The binder covers a broad surface on a DUF4178 domain-containing protein from Alteromonadaceae. On one side, short helices present a hydrophobic patch bordered by glutamates. On the other, strands and a turn mix aromatic side chains with acidic ones.

The target sequence is: MGFFSKLFGGDSSTQVSKISHPNQLKQGDVVNFCDSFALPELIRKQSYQVAKVNTYQFEHQVINEFVLQGGHHQQVFMSIESDDEEWLNLSIKLKRSQVGQLFDLEQFAEIFEEESQPELALQVEEPELNNWLAPVYFRQNYAQRGYFYDQDFRPNKPSLEEDDGSEPFDYFSLSNADESHSVEIEVWQDGDTDVLLSIHRPLTDIVDMYPGASRDQ

The starting design, a 70-residue minibinder, is: SNNPRRGDEESAFLRLILRRDGDRFRLTVRVGDTAPPALQPYKGRDYVSSDLEELKPILRELIRIAFAPD

The predicted pose of the binder on its target:
């Protein structure tokens, strides 16, 4: 009993995989953020549950989106960006009236003009958005076609076939000089436009990740 | 839409694309169902001109309406 039990019956709770990288997160998992003064108060020292894992398909890359839900109404959208190293992209959605409060709408309109060189300058301080905002942004992406899927395809990726249930959109983005802060814009084919504020943070801003109770479902 | 980024009250209800169309420019305007009444006259319209500067004021006015501060 004891010898074979130790050899073969290893405690299943002991074999529950520790989440060692955020690209392993699944619906129901928990993420804890560090105590950095660079983080918005919404994020700093806060705990979030992964409410959903979605997929964005662009021409040359697939991005997994982790929809994070805390003890408040504001959802945070997290993805992992790879450059020379890996980064967290953390985003919140702006209300449409906040866009006109934060930015000059003539500068904002220039973002949608292909042959412009828009500079988007912050025109007011908003204490509730501290650490989400930079003083000035420059356009990095113009009308890049993307497809949203409300599905997790990992380890696979979506097919790029017509009528595959995706929601198509055109993507625009602006970043500050050091690319620590971005404004991301999604223009949906059916007539919506969404504007997000994003920050780029090191992966070490995540201090803990815990599997959810129903993870093996 | 099941996309959590697309909340009705928080989304702009306007799709604007200004692109080259051969030797002309096309501004495509689509207005969502929740748009303010000021945008309804623009619903489902395309604007075409060989002069890009004729289209920019239309685009800028639509953005101003859609994203106006409270």
């Amino acid at each position: 009993m004891g010898f074979f039990s130790k050899l073969f019956g290893g405690d299943s709770s002991t074999q529950v995989s520790k989440i060692s990288h955020p690209n392993q997160l699944k619906q129901g998992d928990v993420v804890n953020f560090c105590d950095s003064f660079a983080l918005p108060e919404l994020i700093r020292k806060q705990s979030y549950q992964v409410a959903k894992v979605n997929t964005y398909q662009f021409e040359h890359q697939v991005i997994n989106e982790f929809v994070l839900q805390g003890g408040h109404h504001q959802q945070v959208f997290m993805s992992i960006e790879s450059d020379d190293e890996e980064w967290l992209n953390l985003s919140i959605k702006l209300k449409r009236s906040q866009v006109g409060q934060l930015f000059d709408l003539e500068q904002f309109a220039e973002i949608f003009e292909e042959e412009s060189q828009p500079e988007l300058a912050l025109q007011v301080e908003e204490p509730e958005l501290n650490n989400w905002l930079a003083p000035v942004y420059f356009r990095q992406n113009y009308a890049q076609r993307g497809y949203f899927y409300d599905q997790d395809f990992r380890p696979n990726k979506p097919s790029l076939e017509e009528d595959d249930g995706s929601e198509p959109f055109d993507y625009f983005s602006l970043s500050n000089a050091d690319e620590s802060h971005s404004v991301e814009i999604e223009v949906w084919q059916d007539g919506d436009t969404d504007v997000l504020l994003s920050i780029h943070r090191p992966l070490t801003d995540i201090v803990d990740m815990y599997p959810g109770a129903s993870r093996d479902q | 839409s099941n996309n959590p980024r697309r909340g009705d009250e928080e989304s702009a209800f306007l799709r604007l694309i200004l692109r080259r169309d051969g030797d002309r420019f096309r501004l495509t305007v689509r207005v969502g169902d929740t748009a303010p009444p000021a945008l309804q006259p623009y619903k489902g319209r395309d604007y075409v001109s060989s002069d890009l500067e004729e289209l920019k004021p239309i685009l800028r006015e639509l953005i101003r309406i859609a994203f106006a501060p409270d």

The binder's long N-terminal loop lies across the target's strands, its first strand pairs with the target backbone around G191, and its second helix rests against the helical patch. All structures and binding changes described here are computed predictions, and none has been checked by experiment. Each trial edits the running best, initially the starting design, and is compared with it.

Trial 1 is D70E, at the binder's C-terminus, where the aspartate hydrogen-bonds to target S97. The edit is expected to reduce affinity. Glutamate only grazes target S97 and Q101. Since the charge is unchanged, the extra methylene probably carries the carboxylate out of hydrogen-bonding position.

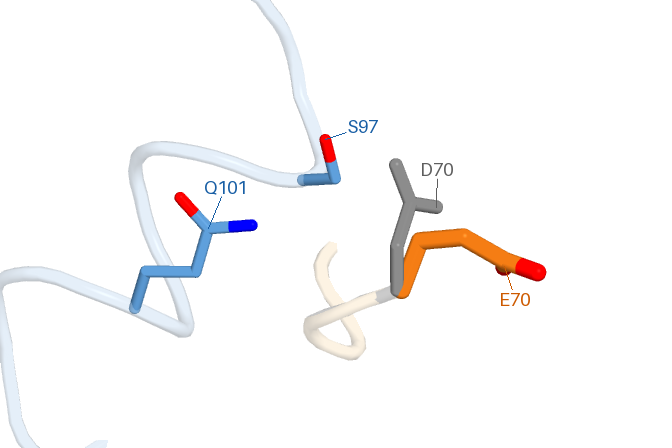
D70E is shown near target S97 and Q101, with the old side chain gray, the new one orange and target residues blue. Throughout, dashed lines are the polar contacts of just the one model drawn; the text follows the consensus of the predictions, so the two can differ.

Trial 2 makes R5L in the N-terminal loop. The arginine forms salt bridges with target E65 and E186, hydrogen-bonds to Y56 and K93, and lies against F77 and L196. Reduced affinity is expected. Leucine finds no lasting contact, and binder S1 and N2 lose their hydrogen bonds to the target, suggesting that the arginine anchors this whole stretch.

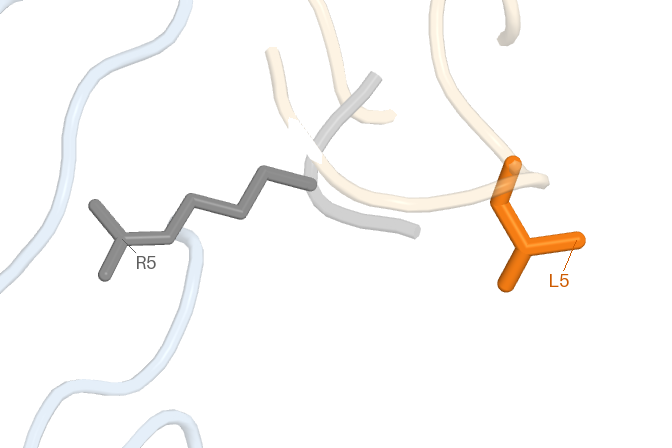
R5L is shown with the old binder laid onto the new pose.

Trial 3, I17A, changes a first-strand residue that rests against target D170. This is expected to reduce affinity. Alanine makes no consistent contact with the target, most likely because a methyl group cannot span the gap that isoleucine fills.

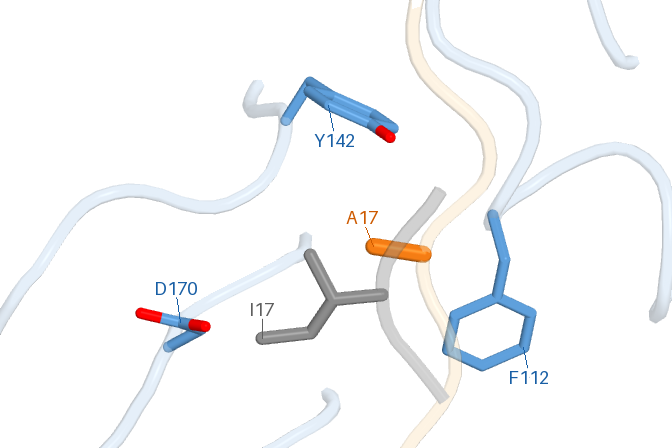
I17A is shown with target F112, Y142 and D170.

Trial 4 is A68L, just past the second helix, where alanine lightly brushes target S97 and L105. The expected effect is reduced affinity. Leucine brushes the same residues just as lightly, so its added bulk buys no packing and may be awkward to accommodate.

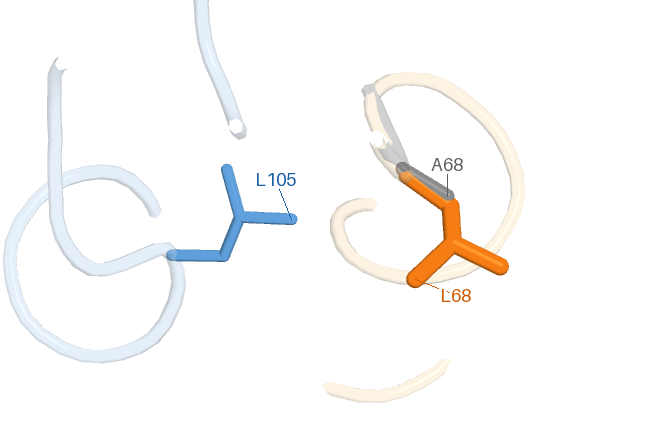
A68L is shown beside target L105.

Trial 5, F25Y, adds a hydroxyl to a second-strand ring that just reaches target E115. Affinity is expected to stay about the same, and the edit is not kept. Tyrosine remains equally peripheral, and its hydroxyl apparently finds no useful partner.

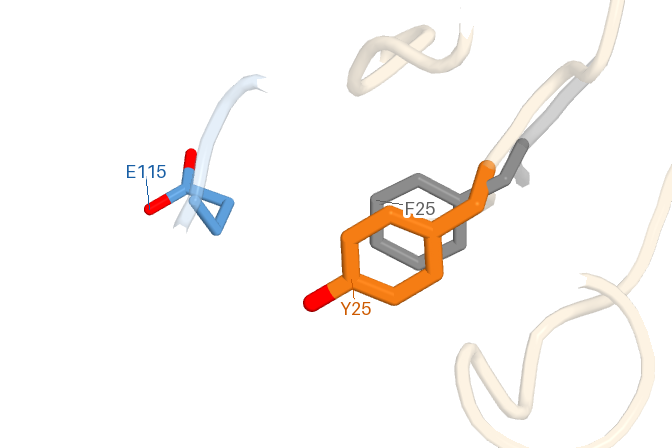
F25Y is shown beside target E115.

Trial 6 makes P69H in the C-terminal tail, where proline sits against target G100 and Q101. The substitution is expected to reduce affinity. Histidine keeps both contacts and adds target S97, while binder R15 loses a distant backbone hydrogen bond to target G191. Proline's rigidity may be worth more than the added contact.

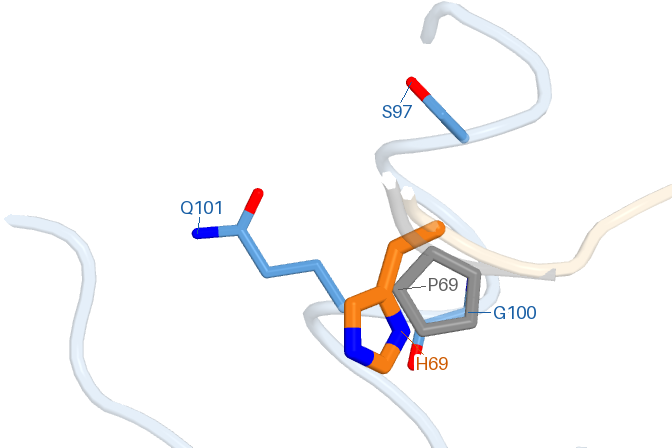
P69H is shown with target S97, G100 and Q101.

Trial 7 is L14V, at the start of the first strand, where the binder backbone hydrogen-bonds to target G191 and T193. It is expected to enhance affinity greatly, and this variant becomes the running best. Valine keeps those bonds while the surroundings adjust: binder A12, I17 and R19 gain packing against target R96, F172 and E114, respectively, although some other contacts lapse. Valine is branched at its beta carbon and favors strand geometry, so it may seat the whole segment better without adding a contact of its own.

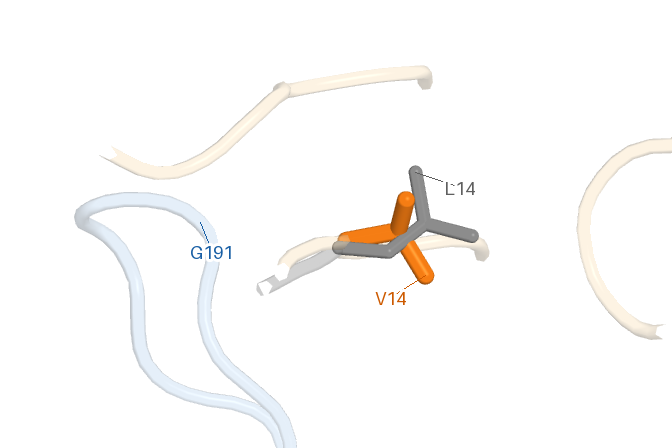
L14V is shown beside target G191.

Trial 8 adds R6V to the design carrying V14. In that design, the loop arginine lies against target W188. The edit is expected to reduce affinity. Valine gives up the tryptophan and only skims target D192, while binder R5 loses its packing on target F77. A short side chain probably cannot replace arginine's reach across the aromatic ring.

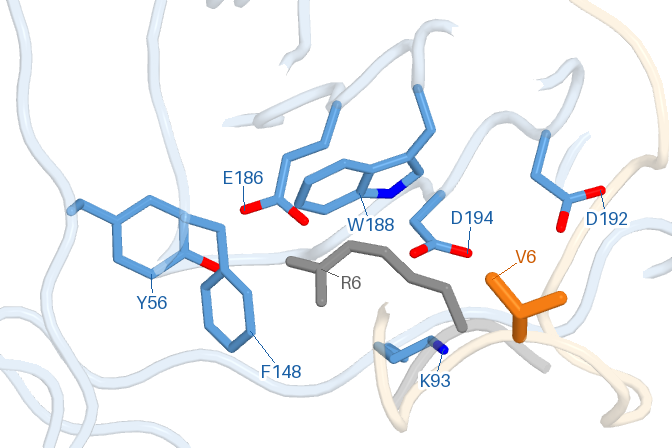
R6V is shown among target residues including F148, E186, W188 and D192.

Trial 9, L18F, concerns a first-strand leucine that contacts target E113 and makes backbone hydrogen bonds with F112, E114 and Y142. A large reduction in affinity is expected. Phenylalanine retains the E113 contact but none of those bonds, and neighboring binder residues I17 and R19 lose packing. The bulky ring seems to push the strand out of position.

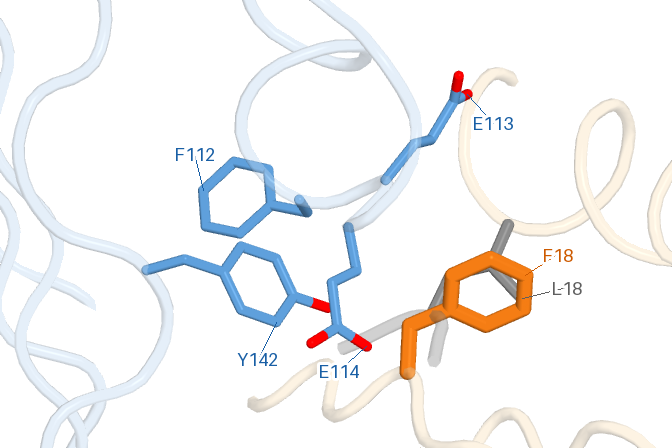
L18F is shown with target F112, E113, E114 and Y142.

Trial 10 is A12V, in the loop leading into the first strand. Alanine touches target R96 and shares a backbone hydrogen bond with T193. The edit is expected to reduce affinity sharply. Valine keeps both interactions and even adds packing on T193, but binder F13 and F67 lose contact with target R96, and binder G32 loses its backbone bond to target G191. The likely cause is crowding at a tight junction.

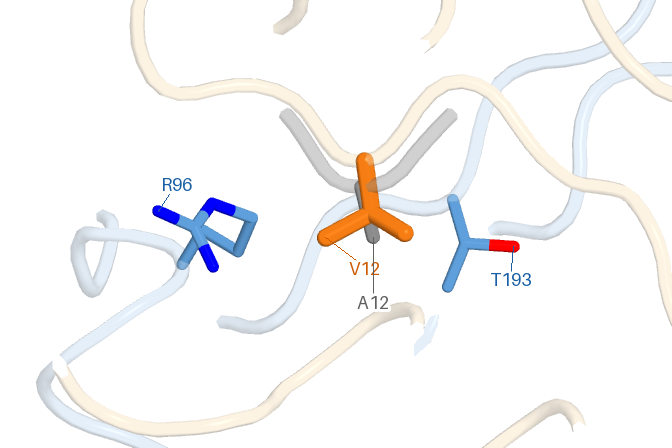
A12V is shown with target R96 and T193.

Trial 11 makes R15Y in the first strand. Arginine forms a salt bridge with target D170 and lies along V187, Q189 and G191, but also sits near the target's positively charged R145. Little change in affinity is expected, so arginine stays. Tyrosine hydrogen-bonds to D170 and contacts target V187, W188 and Q189. Giving up the salt bridge may be offset by the new hydrogen bond and the relief of charge repulsion.

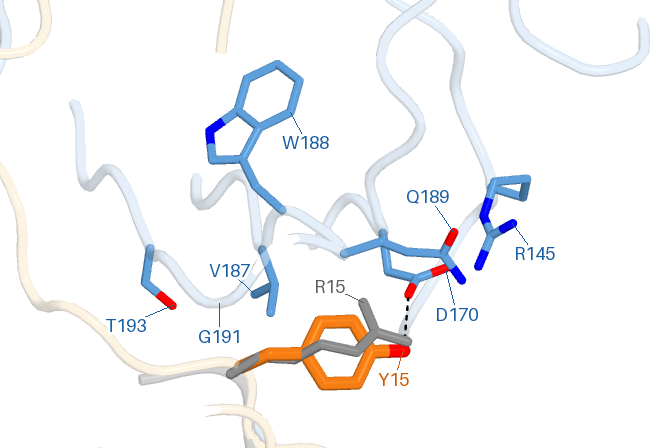
R15Y is shown among target residues including R145, D170, V187, W188 and Q189.

Trial 12, A66I, enlarges a second-helix residue in only marginal contact with target R96. Affinity is expected to be much reduced. Isoleucine engages R96 no better, and binder E10 and A12 lose their interactions with it. As at binder position 12, extra bulk near this target arginine appears to disturb the contacts around it.

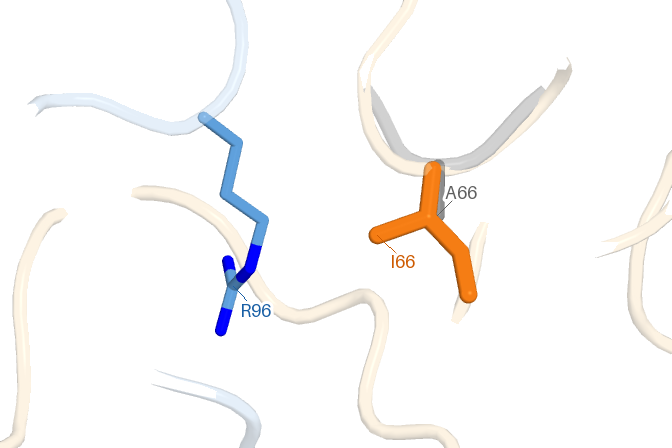
A66I is shown beside target R96.

Trial 13 is R6D, replacing the loop arginine that rests on target W188. This is expected to reduce affinity greatly. Aspartate holds no stable contact, binder S1 moves to different partners, and binder R5 loses its bonds to target Y56 and E65. Valine and aspartate both lack arginine's reach, but aspartate also brings negative charge toward target E167, D190 and D192, which plausibly explains its larger penalty.

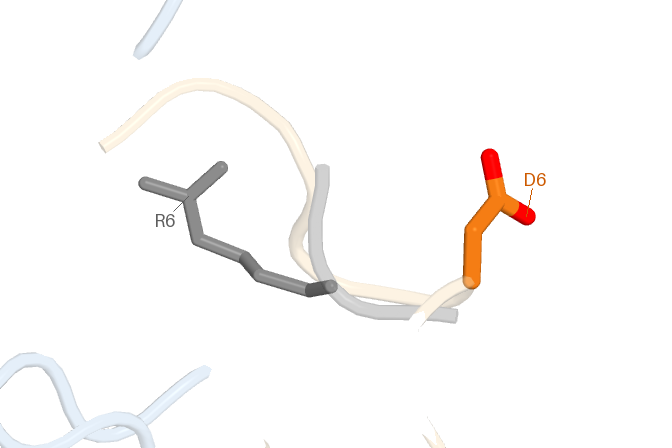
R6D is shown with the old binder laid onto the new pose.

Trial 14 makes F67D at the end of the second helix. The ring nestles among target R96, V99, L105, F108, T193 and V195, while the backbone hydrogen-bonds to G100. The expected result is a severe reduction in affinity. The variant cannot be placed reliably on the target, so its contacts are unknown. A carboxylate is presumably a poor occupant of this largely hydrophobic pocket, since burying a charge means stripping away its water.

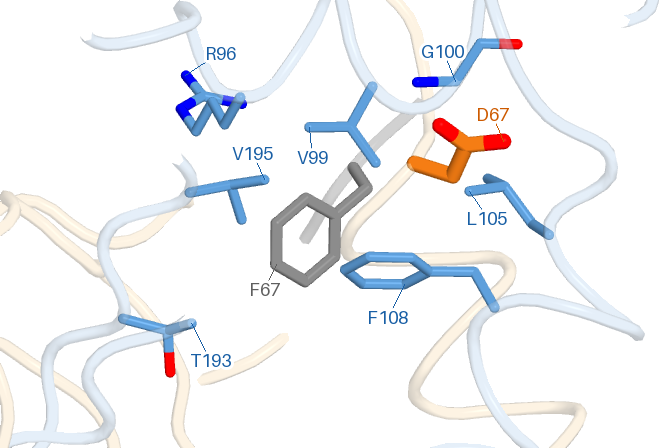
F67D is laid onto the earlier design's pose, among target residues including V99, L105, F108 and V195.

Trial 15, F13K, changes the loop residue just before the first strand, whose ring leans on target R96. The edit is expected to enhance affinity, and it joins V14 in the running best. Lysine forms a salt bridge with target D192, while binder D8, E9 and S11 gain backbone hydrogen bonds to target R96. The benefit may come both from the charge pair and from letting the loop settle around R96 once the ring is gone.

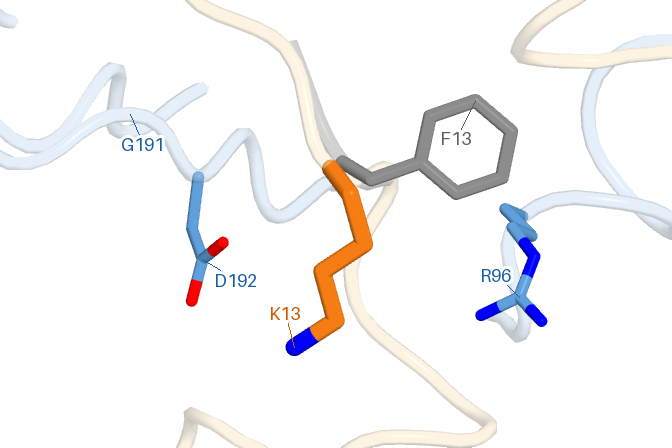
F13K is shown with target R96, G191 and D192.

Trial 16 applies F67V to the design carrying K13 and V14, in which the phenylalanine still occupies the pocket lined by target V99, L105, F108 and V195. Greatly reduced affinity is expected, and no dependable bound arrangement emerges. Valine is nonpolar yet shares aspartate's outcome, which suggests that the pocket needs the ring's size and shape as well as its hydrophobicity.

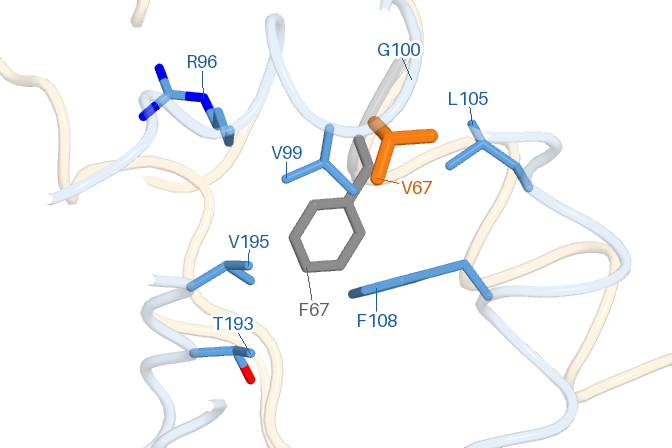
F67V is laid onto the earlier design's pose, among target residues including V99, L105, F108 and V195.

Trial 17 is L59I, in the second helix, where leucine contacts target A109, F112 and E113. The edit is expected to leave affinity essentially unchanged, and leucine is retained. Isoleucine keeps only the A109 contact, but binder L16 now reaches target F112 and binder F25 settles against target E115. These other residues may make up for the lost packing.

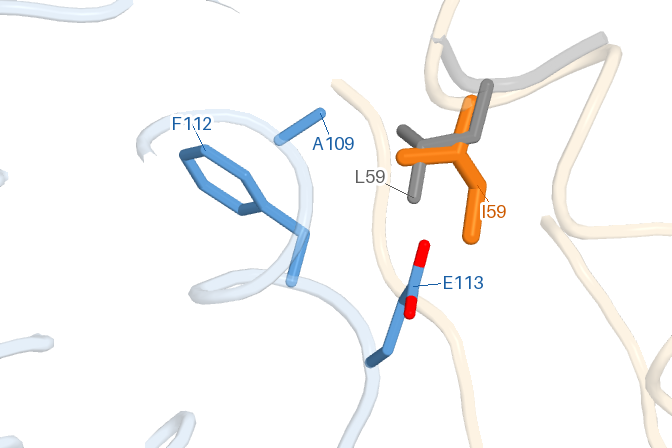
L59I is shown with target A109, F112 and E113.

The best design overall carries F13K and L14V and is predicted to bind far more strongly than the starting design. Its sequence is: SNNPRRGDEESAKVRLILRRDGDRFRLTVRVGDTAPPALQPYKGRDYVSSDLEELKPILRELIRIAFAPD

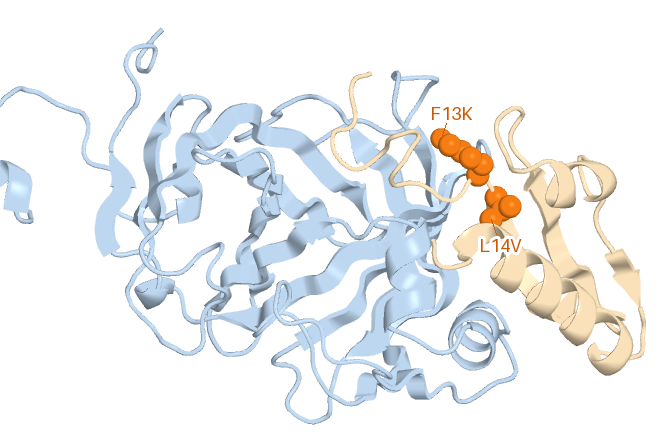
The final complex is shown with the target pale blue, the binder pale orange and the side chains changed by F13K and L14V as orange spheres.

Taken together, the predictions favor a binder that meets each part of this target with different chemistry. At the helical patch, they favor a large hydrophobic ring at binder position 67, where neither aspartate nor valine substitutes for phenylalanine. Binder L59 and I63 extend that nonpolar face, and position 59 accepts either leucine or isoleucine.

Along the first strand, the models favor side chains that preserve backbone pairing and close packing: valine at 14, isoleucine over alanine at 17, and leucine over phenylalanine at 18. Position 15 can meet target D170 with either arginine or tyrosine. In the N-terminal loop, long positive side chains suit the acidic and aromatic surface, with binder R5 reaching target E65 and E186, binder R6 lying on target W188 among nearby carboxylates, and binder K13 pairing with target D192.

The predictions argue against negative charge at binder positions 6 and 67, and against enlarging the alanines at 12, 66 and 68, especially those beside target R96. In the tail, they prefer proline at 69 and aspartate at 70. Across this surface, a side chain that gains a local contact is a poor bargain if it displaces its neighbors or breaks the backbone hydrogen bonds that hold the binder in place.